The site on this YozE SAM-like domain-containing protein poses a problem of mixed chemistry. Its largely helical surface sets aromatic and aliphatic side chains among charged ones, so a binder has to cover nonpolar surface without stranding polar groups away from water. The binder here is a 121-residue nanobody (VHH).

Target sequence: MQFKEFQEWLETNSTSKEVFLSKWSESQAEKNKKRQPKKRWDEKKVLRSGTEEWKRAVTGAYEKIKAQKGVPKFNGYQIWTDFIDEIGFVEMFDDSINELEFE

Starting nanobody: EVQLVESGGGLVQPGRSLTLSCAASGFSVSTYWMTWYRQAPGKQRELVAFIIARLIEYADSVKGRFTISRDNAKNSIYLQMNSLRPEDTALYYCAAANLLIPPPGGEPDYWGQGTQVTVSS

Modelled complex:
Amino acid sequence: MQFKEFQEWLETNSTSKEVFLSKWSESQAEKNKKRQPKKRWDEKKVLRSGTEEWKRAVTGAYEKIKAQKGVPKFNGYQIWTDFIDEIGFVEMFDDSINELEFE
Amino acid sequence: EVQLVESGGGLVQPGRSLTLSCAASGFSVSTYWMTWYRQAPGKQRELVAFIIARLIEYADSVKGRFTISRDNAKNSIYLQMNSLRPEDTALYYCAAANLLIPPPGGEPDYWGQGTQVTVSS
């Protein structure tokens, strides 16, 4: 799979994006208490930065699966989804997000 | 605090067996990419085996002789080493990588101190 295809598939097959963004938002609320009032992040900046950080997390998962299966020209979707199911990758990914703590 | 503590190394004769243990704290072994590495004197560190979710892979030089396993209840991984050879003599490291951090070049985030395995007549 290509990265964009994988990201869309993962967001459909896992609810962890919402958990991730909630944890990010809570972390940024705590950091705003330490920021000068003029430098505080508004809700739009918090969401935009959280979406960027979510992409980084998905990139980590993507690169690990890509290291095992490559990016096949044909049947890439089936090859990747079969592998993900065989190894239980989504359950592990969801557990990783549930245990996540931002600084 | 993340810690990885290896144990079970020693001096053994060729053809014998050893079991290495790696006890982890500060994270769950079930949610990390767990790896055994080894380094012989004067050589580069090499991957021996890894486990991630239900995926297990071995270096060609140890296939059929070594077995990696995980015990989530003890938060530990193991390396069963059978039919040991002098070439297996090395310092063995447990290592862990966070699934969510893209690895530049695939380097683990955390390393143990290592346990020495010496295979000699």

All structures and changes in binding are computed, and none is measured. Numbering runs sequentially along each chain and follows no antibody scheme. Substitutions are always in the binder, and each mutant is built on and ranked against the baseline, the best design so far.

## Mutant 1

If p.Leu99Ser were made, binding would probably be compromised. In CDR3, Leu99 rests against target Lys64, Phe89, Met92 and Phe93, and its backbone hydrogen-bonds to Lys64. The serine mutant has no reliable pose, but a small polar side chain is presumably poor cover for this nonpolar cluster. The baseline stays.

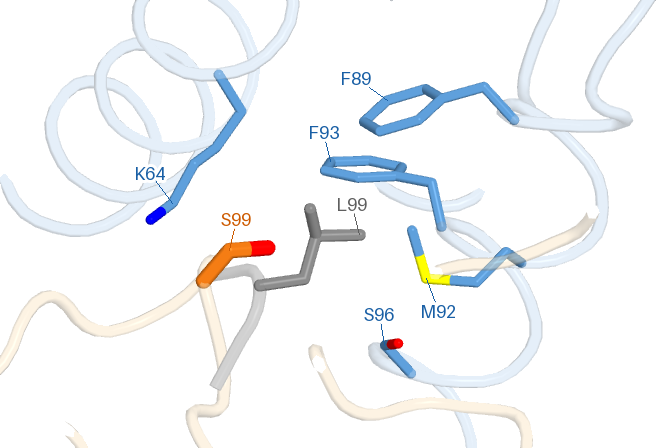
The p.Leu99Ser site, with the old side chain gray, the new one orange, and target Lys64, Phe89, Met92, Phe93 and Ser96 blue. Each close-up shows one of several predicted models, with close polar atoms joined by dashes; a bond that most other predictions lack is treated as absent in the text.

## Mutant 2

The p.Arg54Tyr mutant is predicted to bind far less strongly than the baseline. Arg54, in CDR2, hydrogen-bonds to the backbone of target Asp85 and Glu86, and meets Ile87 through both packing and a backbone-to-backbone bond. The mutant cannot be placed with confidence. Tyrosine likely cannot replace the several hydrogen-bond donors that arginine offers to carbonyls near a helix end. Arg54 is kept.

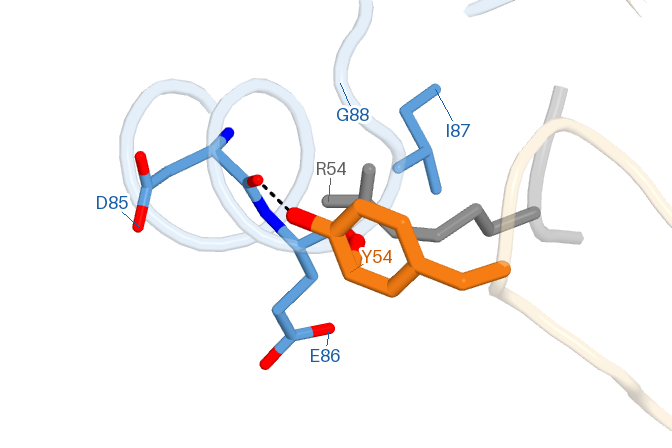
The p.Arg54Tyr site with target Asp85, Glu86, Ile87 and Gly88.

## Mutant 3

For p.Ile52Met/p.Gly106Leu, predicted affinity is sharply up. In CDR2, Ile52 touches target Met92, whereas the longer, flexible methionine also reaches Phe89. In CDR3, Gly106 has no lasting contact, whereas leucine lies against target Ala67. New hydrogen bonds also join the backbone of binder Leu99 to that of target Ala61, and the backbone of binder Ile101 to target Lys64. Extra nonpolar contact may seat the loops better, though neither substitution can be credited alone. Both enter the baseline.

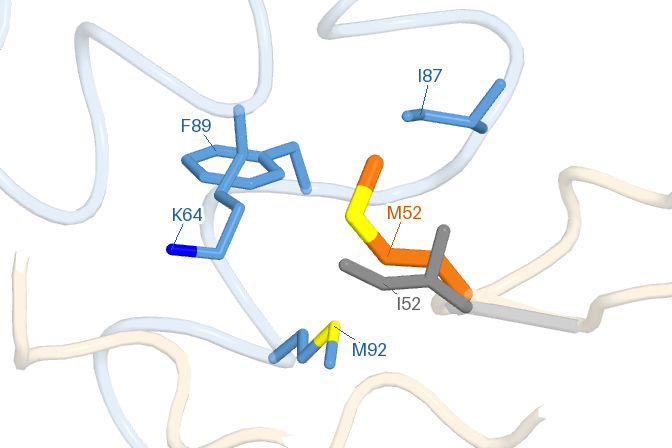
The p.Ile52Met site with target Lys64, Ile87, Phe89 and Met92.

## Mutant 4

Taken alone, p.Leu55Val is expected to make binding much weaker. Leu55, in CDR2, nestles against target Gln68, Phe83 and Ile87. Valine is also nonpolar but is shorter and branches earlier, so it may fail to reach them; there is no dependable pose to confirm this. Leucine stays.

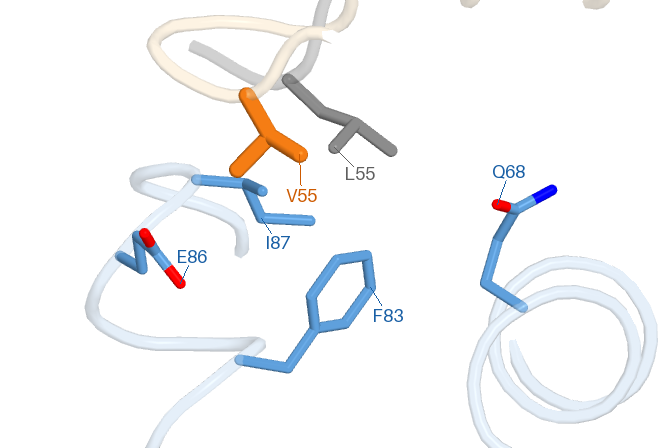
The p.Leu55Val site with target Gln68, Phe83, Glu86 and Ile87.

## Mutant 5

If p.Ser28Thr were made, binding would probably be about the same. Both side chains at this CDR1 position carry a hydroxyl and hydrogen-bond to target Glu99. Threonine adds packing against that glutamate, to no evident benefit. The baseline keeps serine.

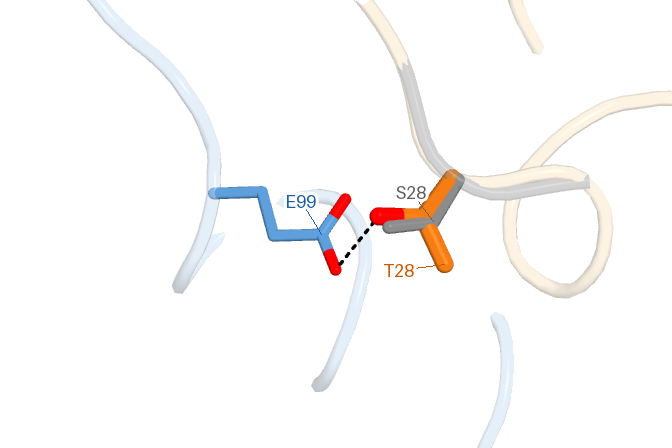
The p.Ser28Thr site with target Glu99.

## Mutant 6

The p.Thr31Lys mutant is modelled as binding far less strongly than the baseline. Thr31, in CDR1, sits against target Asp95, Ser96 and Glu99, hydrogen-bonding to Glu99 and, through its backbone, to Ser96. Lysine looks complementary to these acids, yet gives no trustworthy pose. Its long chain may fit badly where compact threonine sits close. The substitution is dropped.

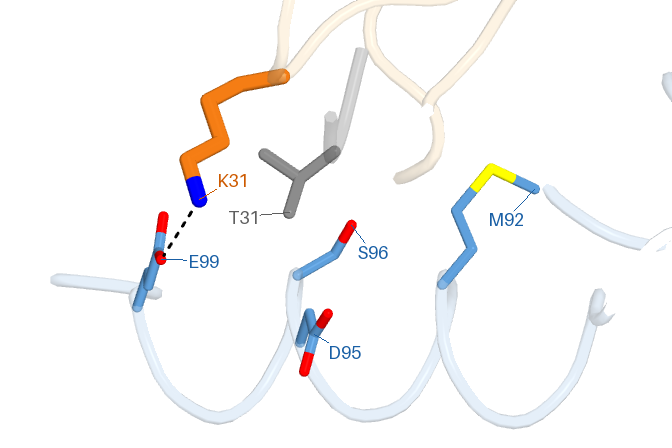
The p.Thr31Lys site with target Met92, Asp95, Ser96 and Glu99.

## Mutant 7

For p.Pro102Tyr, predicted affinity is sharply down. Pro102, in CDR3, contacts target Arg56, Thr59 and Gly60. Tyrosine keeps Arg56 and Thr59 but loses Gly60, and the backbone bond from binder Ile101 to target Lys64 disappears. Proline's small, rigid ring plausibly holds the loop in a shape that serves its neighbor too. Proline stays.

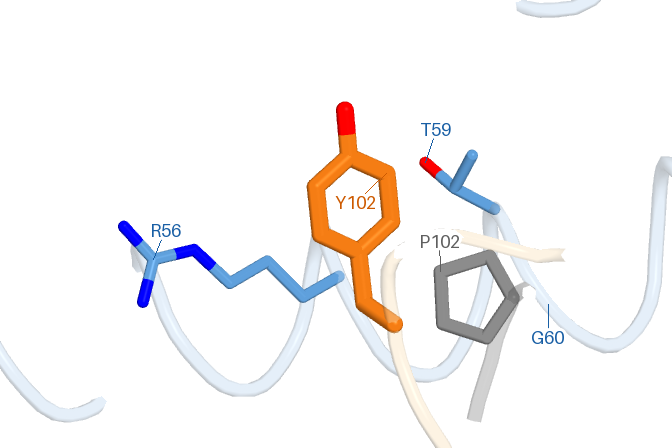
The p.Pro102Tyr site with target Arg56, Thr59 and Gly60.

## Mutant 8

Taken together, p.Thr31Met/p.Leu55Thr is expected to loosen binding greatly. The pair alters both the CDR1 contact with target Asp95, Ser96 and Glu99 and the CDR2 contact with target Gln68, Phe83 and Ile87, and no reliable pose results. Threonine is shaped like valine, which fares badly at binder position 55, but methionine may share the blame. Neither is kept.

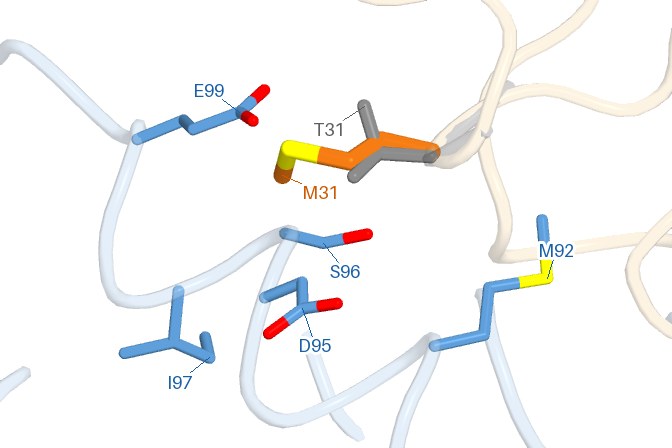
The p.Thr31Met site, with the mutant laid onto the earlier design's pose, beside target Met92, Asp95, Ser96, Ile97 and Glu99.

## Mutant 9

If p.Ser28Asp/p.Ile101Val were made, binding would probably suffer. Binder Asp28 touches target Glu99, but replaces serine's hydrogen bond with a close approach of negative charges. In CDR3, Val101 retains isoleucine's backbone bond to target Lys64. Repulsion is the more visible explanation, although the pair does not isolate it. The baseline stands.

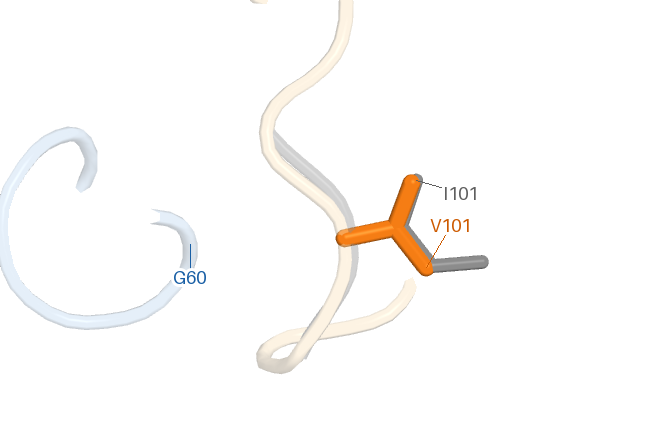
The p.Ile101Val site with target Gly60.

## Mutant 10

The p.Leu55Gly mutant is computed to bind far less strongly than the baseline. Glycine offers no stable contact in place of leucine's with target Gln68, Phe83 and Ile87. The binder also shifts: its Ser28 loses the bond to target Glu99, and its Thr31 loses packing against target Asp95 and Ser96. This suggests that Leu55 helps position the nanobody well beyond CDR2, and it stays.

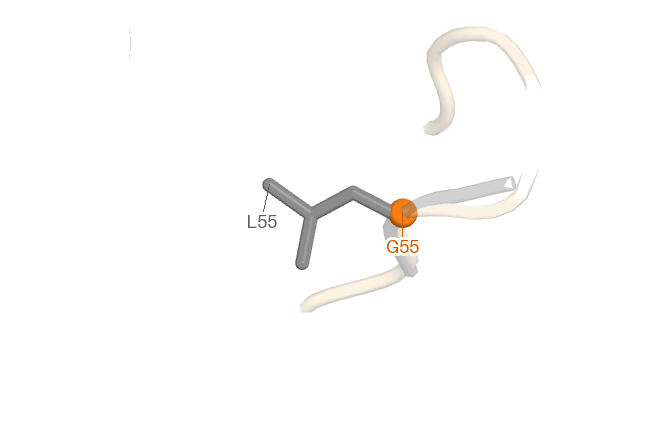
The p.Leu55Gly site, with the old binder laid onto the new pose and no target residue near enough to draw.

## Mutant 11

For p.Phe50Tyr/p.Leu55Phe, predicted affinity is steeply down. The binder adopts a different pose. In CDR2, position 50 moves from target Gln68 to Met92, while position 55 trades target Gln68, Phe83 and Ile87 for Asp95. An aromatic ring may be too bulky for leucine's place, though the added hydroxyl at 50 could also matter. Both are dropped.

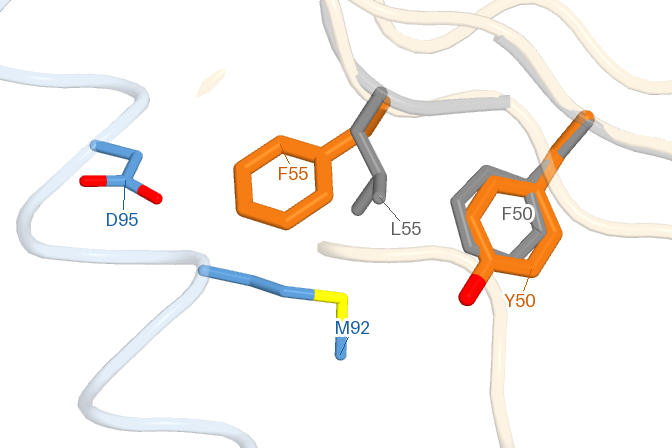
The p.Phe50Tyr/p.Leu55Phe sites, with the old binder laid onto the new pose, beside target Met92 and Asp95.

## Mutant 12

Taken alone, p.Pro103Thr is expected to tighten binding. Pro103, in CDR3, only grazes target Lys64, whereas threonine makes a backbone hydrogen bond to target Glu63. Replacing proline frees a backbone NH and relaxes the chain, so the gain may owe more to the backbone than to the new side chain. Thr103 joins the baseline.

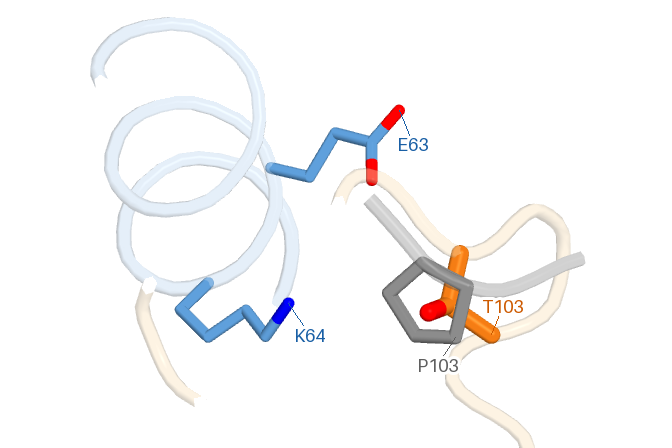
The p.Pro103Thr site with target Glu63 and Lys64.

## Mutant 13

If p.Trp33Ile were made, binding would probably be improved. Either side chain at this CDR1 position leans on target Lys64, and binder Met52 actually loses contact with target Phe89. The contacts do not explain the gain. Ile33 joins the baseline, in which the Thr103 backbone now bonds to target Lys64.

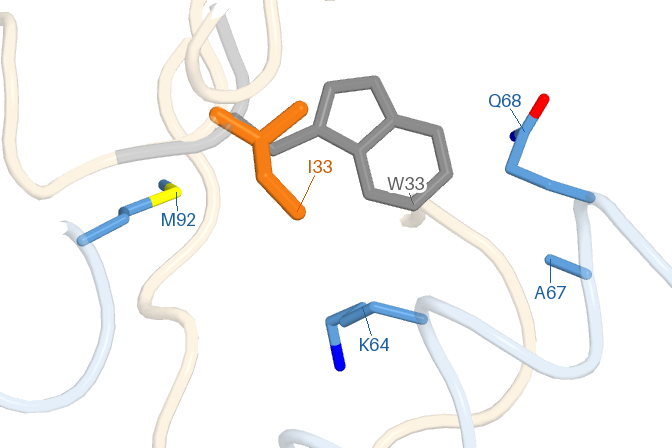
The p.Trp33Ile site with target Lys64, Ala67, Gln68 and Met92.

## Mutant 14

The p.Ala53Asp mutant is predicted to bind less strongly than the baseline. Ala53, in CDR2, touches target Ile87 and Met92. Aspartate keeps these and adds Gly88, but brings its charge near target Glu91. Repulsion, and the cost of drawing a carboxylate out of water, likely outweigh the added contact. Alanine stays.

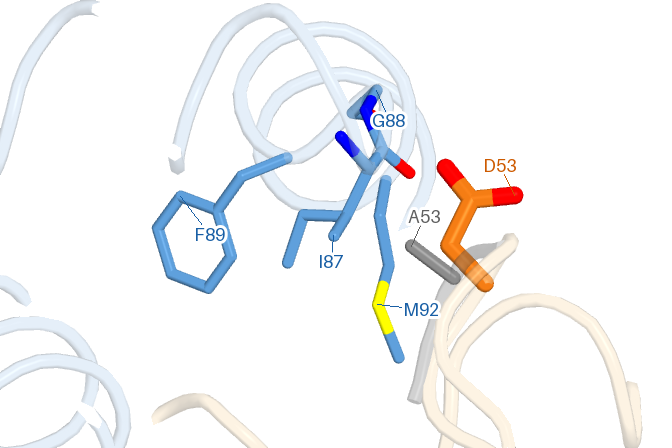
The p.Ala53Asp site with target Ile87, Gly88, Phe89 and Met92.

## Mutant 15

For p.Leu99Thr/p.Thr103Tyr, computed affinity is sharply down. In the baseline, Leu99 covers target Lys64, Phe89, Met92 and Phe93 and bonds to the Ala61 backbone, while binder Thr103 makes its backbone bond to Lys64. The mutant's placement is uncertain. Lost nonpolar cover would agree with the serine result at 99, but tyrosine's share is unknown. Neither is carried forward.

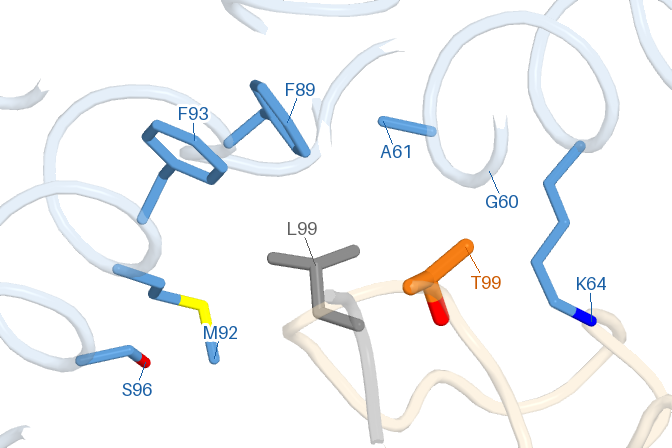
The p.Leu99Thr site with target residues including Ala61, Lys64, Phe89, Met92 and Phe93.

## Mutant 16

Taken alone, p.Leu99Gly is expected to weaken binding greatly. No convincing pose emerges. Glycine could in principle keep the backbone bond to target Ala61, but has nothing to lay against Lys64, Phe89, Met92 and Phe93, and may also make CDR3 floppier. As with serine, the missing leucine side chain is the likely cause. The baseline holds.

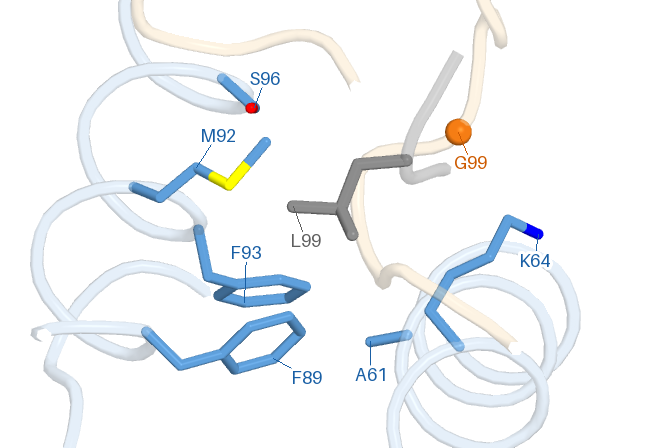
The p.Leu99Gly site, with the mutant laid onto the earlier design's pose, beside target Ala61, Lys64, Phe89, Met92, Phe93 and Ser96.

## Mutant 17

If p.Thr31Ile/p.Ile101Arg were made, binding would probably be little changed. Binder Ile31 loses the hydrogen bond to target Glu99 but keeps threonine's packing and its backbone bond to Ser96. Binder Arg101 preserves the backbone bond to target Lys64. A compact, branched shape may matter more at 31 than the hydroxyl, although the substitutions could be offsetting each other. Neither is adopted.

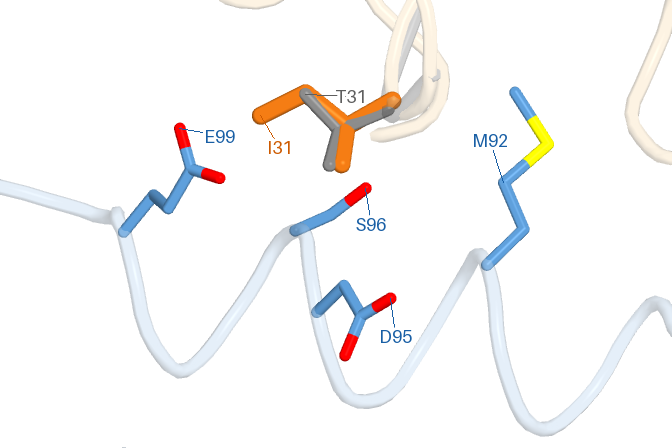
The p.Thr31Ile site with target Met92, Asp95, Ser96 and Glu99.

## The resulting design

The top-ranked design carries p.Trp33Ile/p.Ile52Met/p.Pro103Thr/p.Gly106Leu. It is predicted to bind far better than the start, and its interface is modelled with confidence.

Final nanobody: EVQLVESGGGLVQPGRSLTLSCAASGFSVSTYIMTWYRQAPGKQRELVAFIMARLIEYADSVKGRFTISRDNAKNSIYLQMNSLRPEDTALYYCAAANLLIPTPGLEPDYWGQGTQVTVSS

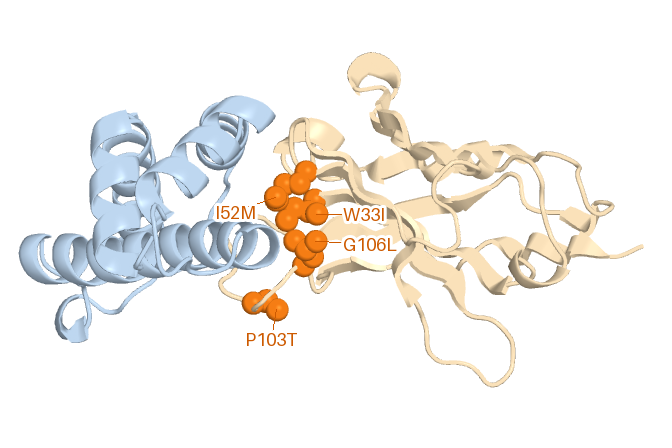
The whole final complex, with the target pale blue, the binder pale orange, and side chains that differ from the start as orange spheres.

## What this target wants

The predictions favor leucine at two binder positions: 55, against target Gln68, Phe83 and Ile87, and 99, against target Lys64, Phe89, Met92 and Phe93. They also favor binder Arg54 for bonding to the target backbone at Asp85 and Glu86. Binder Leu100 covers target Ala57, Phe93, Ser96, Ile97 and Leu100, but its importance is untested.

Around this core, the preferred binder has a small hydroxyl side chain at 28, a compact branched one at 31, isoleucine over tryptophan at 33, and alanine over aspartate at 53. Met52 and Leu106 are favored as a pair, although Leu106 shows no steady contact in the final complex. CDR3 does best with proline at 102 and threonine at 103, presenting its backbone to target Ala61 and Lys64.

The predictions argue against shrinking either core leucine, placing tyrosine at 54 or 102 or lysine at 31, and bringing acidic side chains near target Glu91 or, less certainly, Glu99.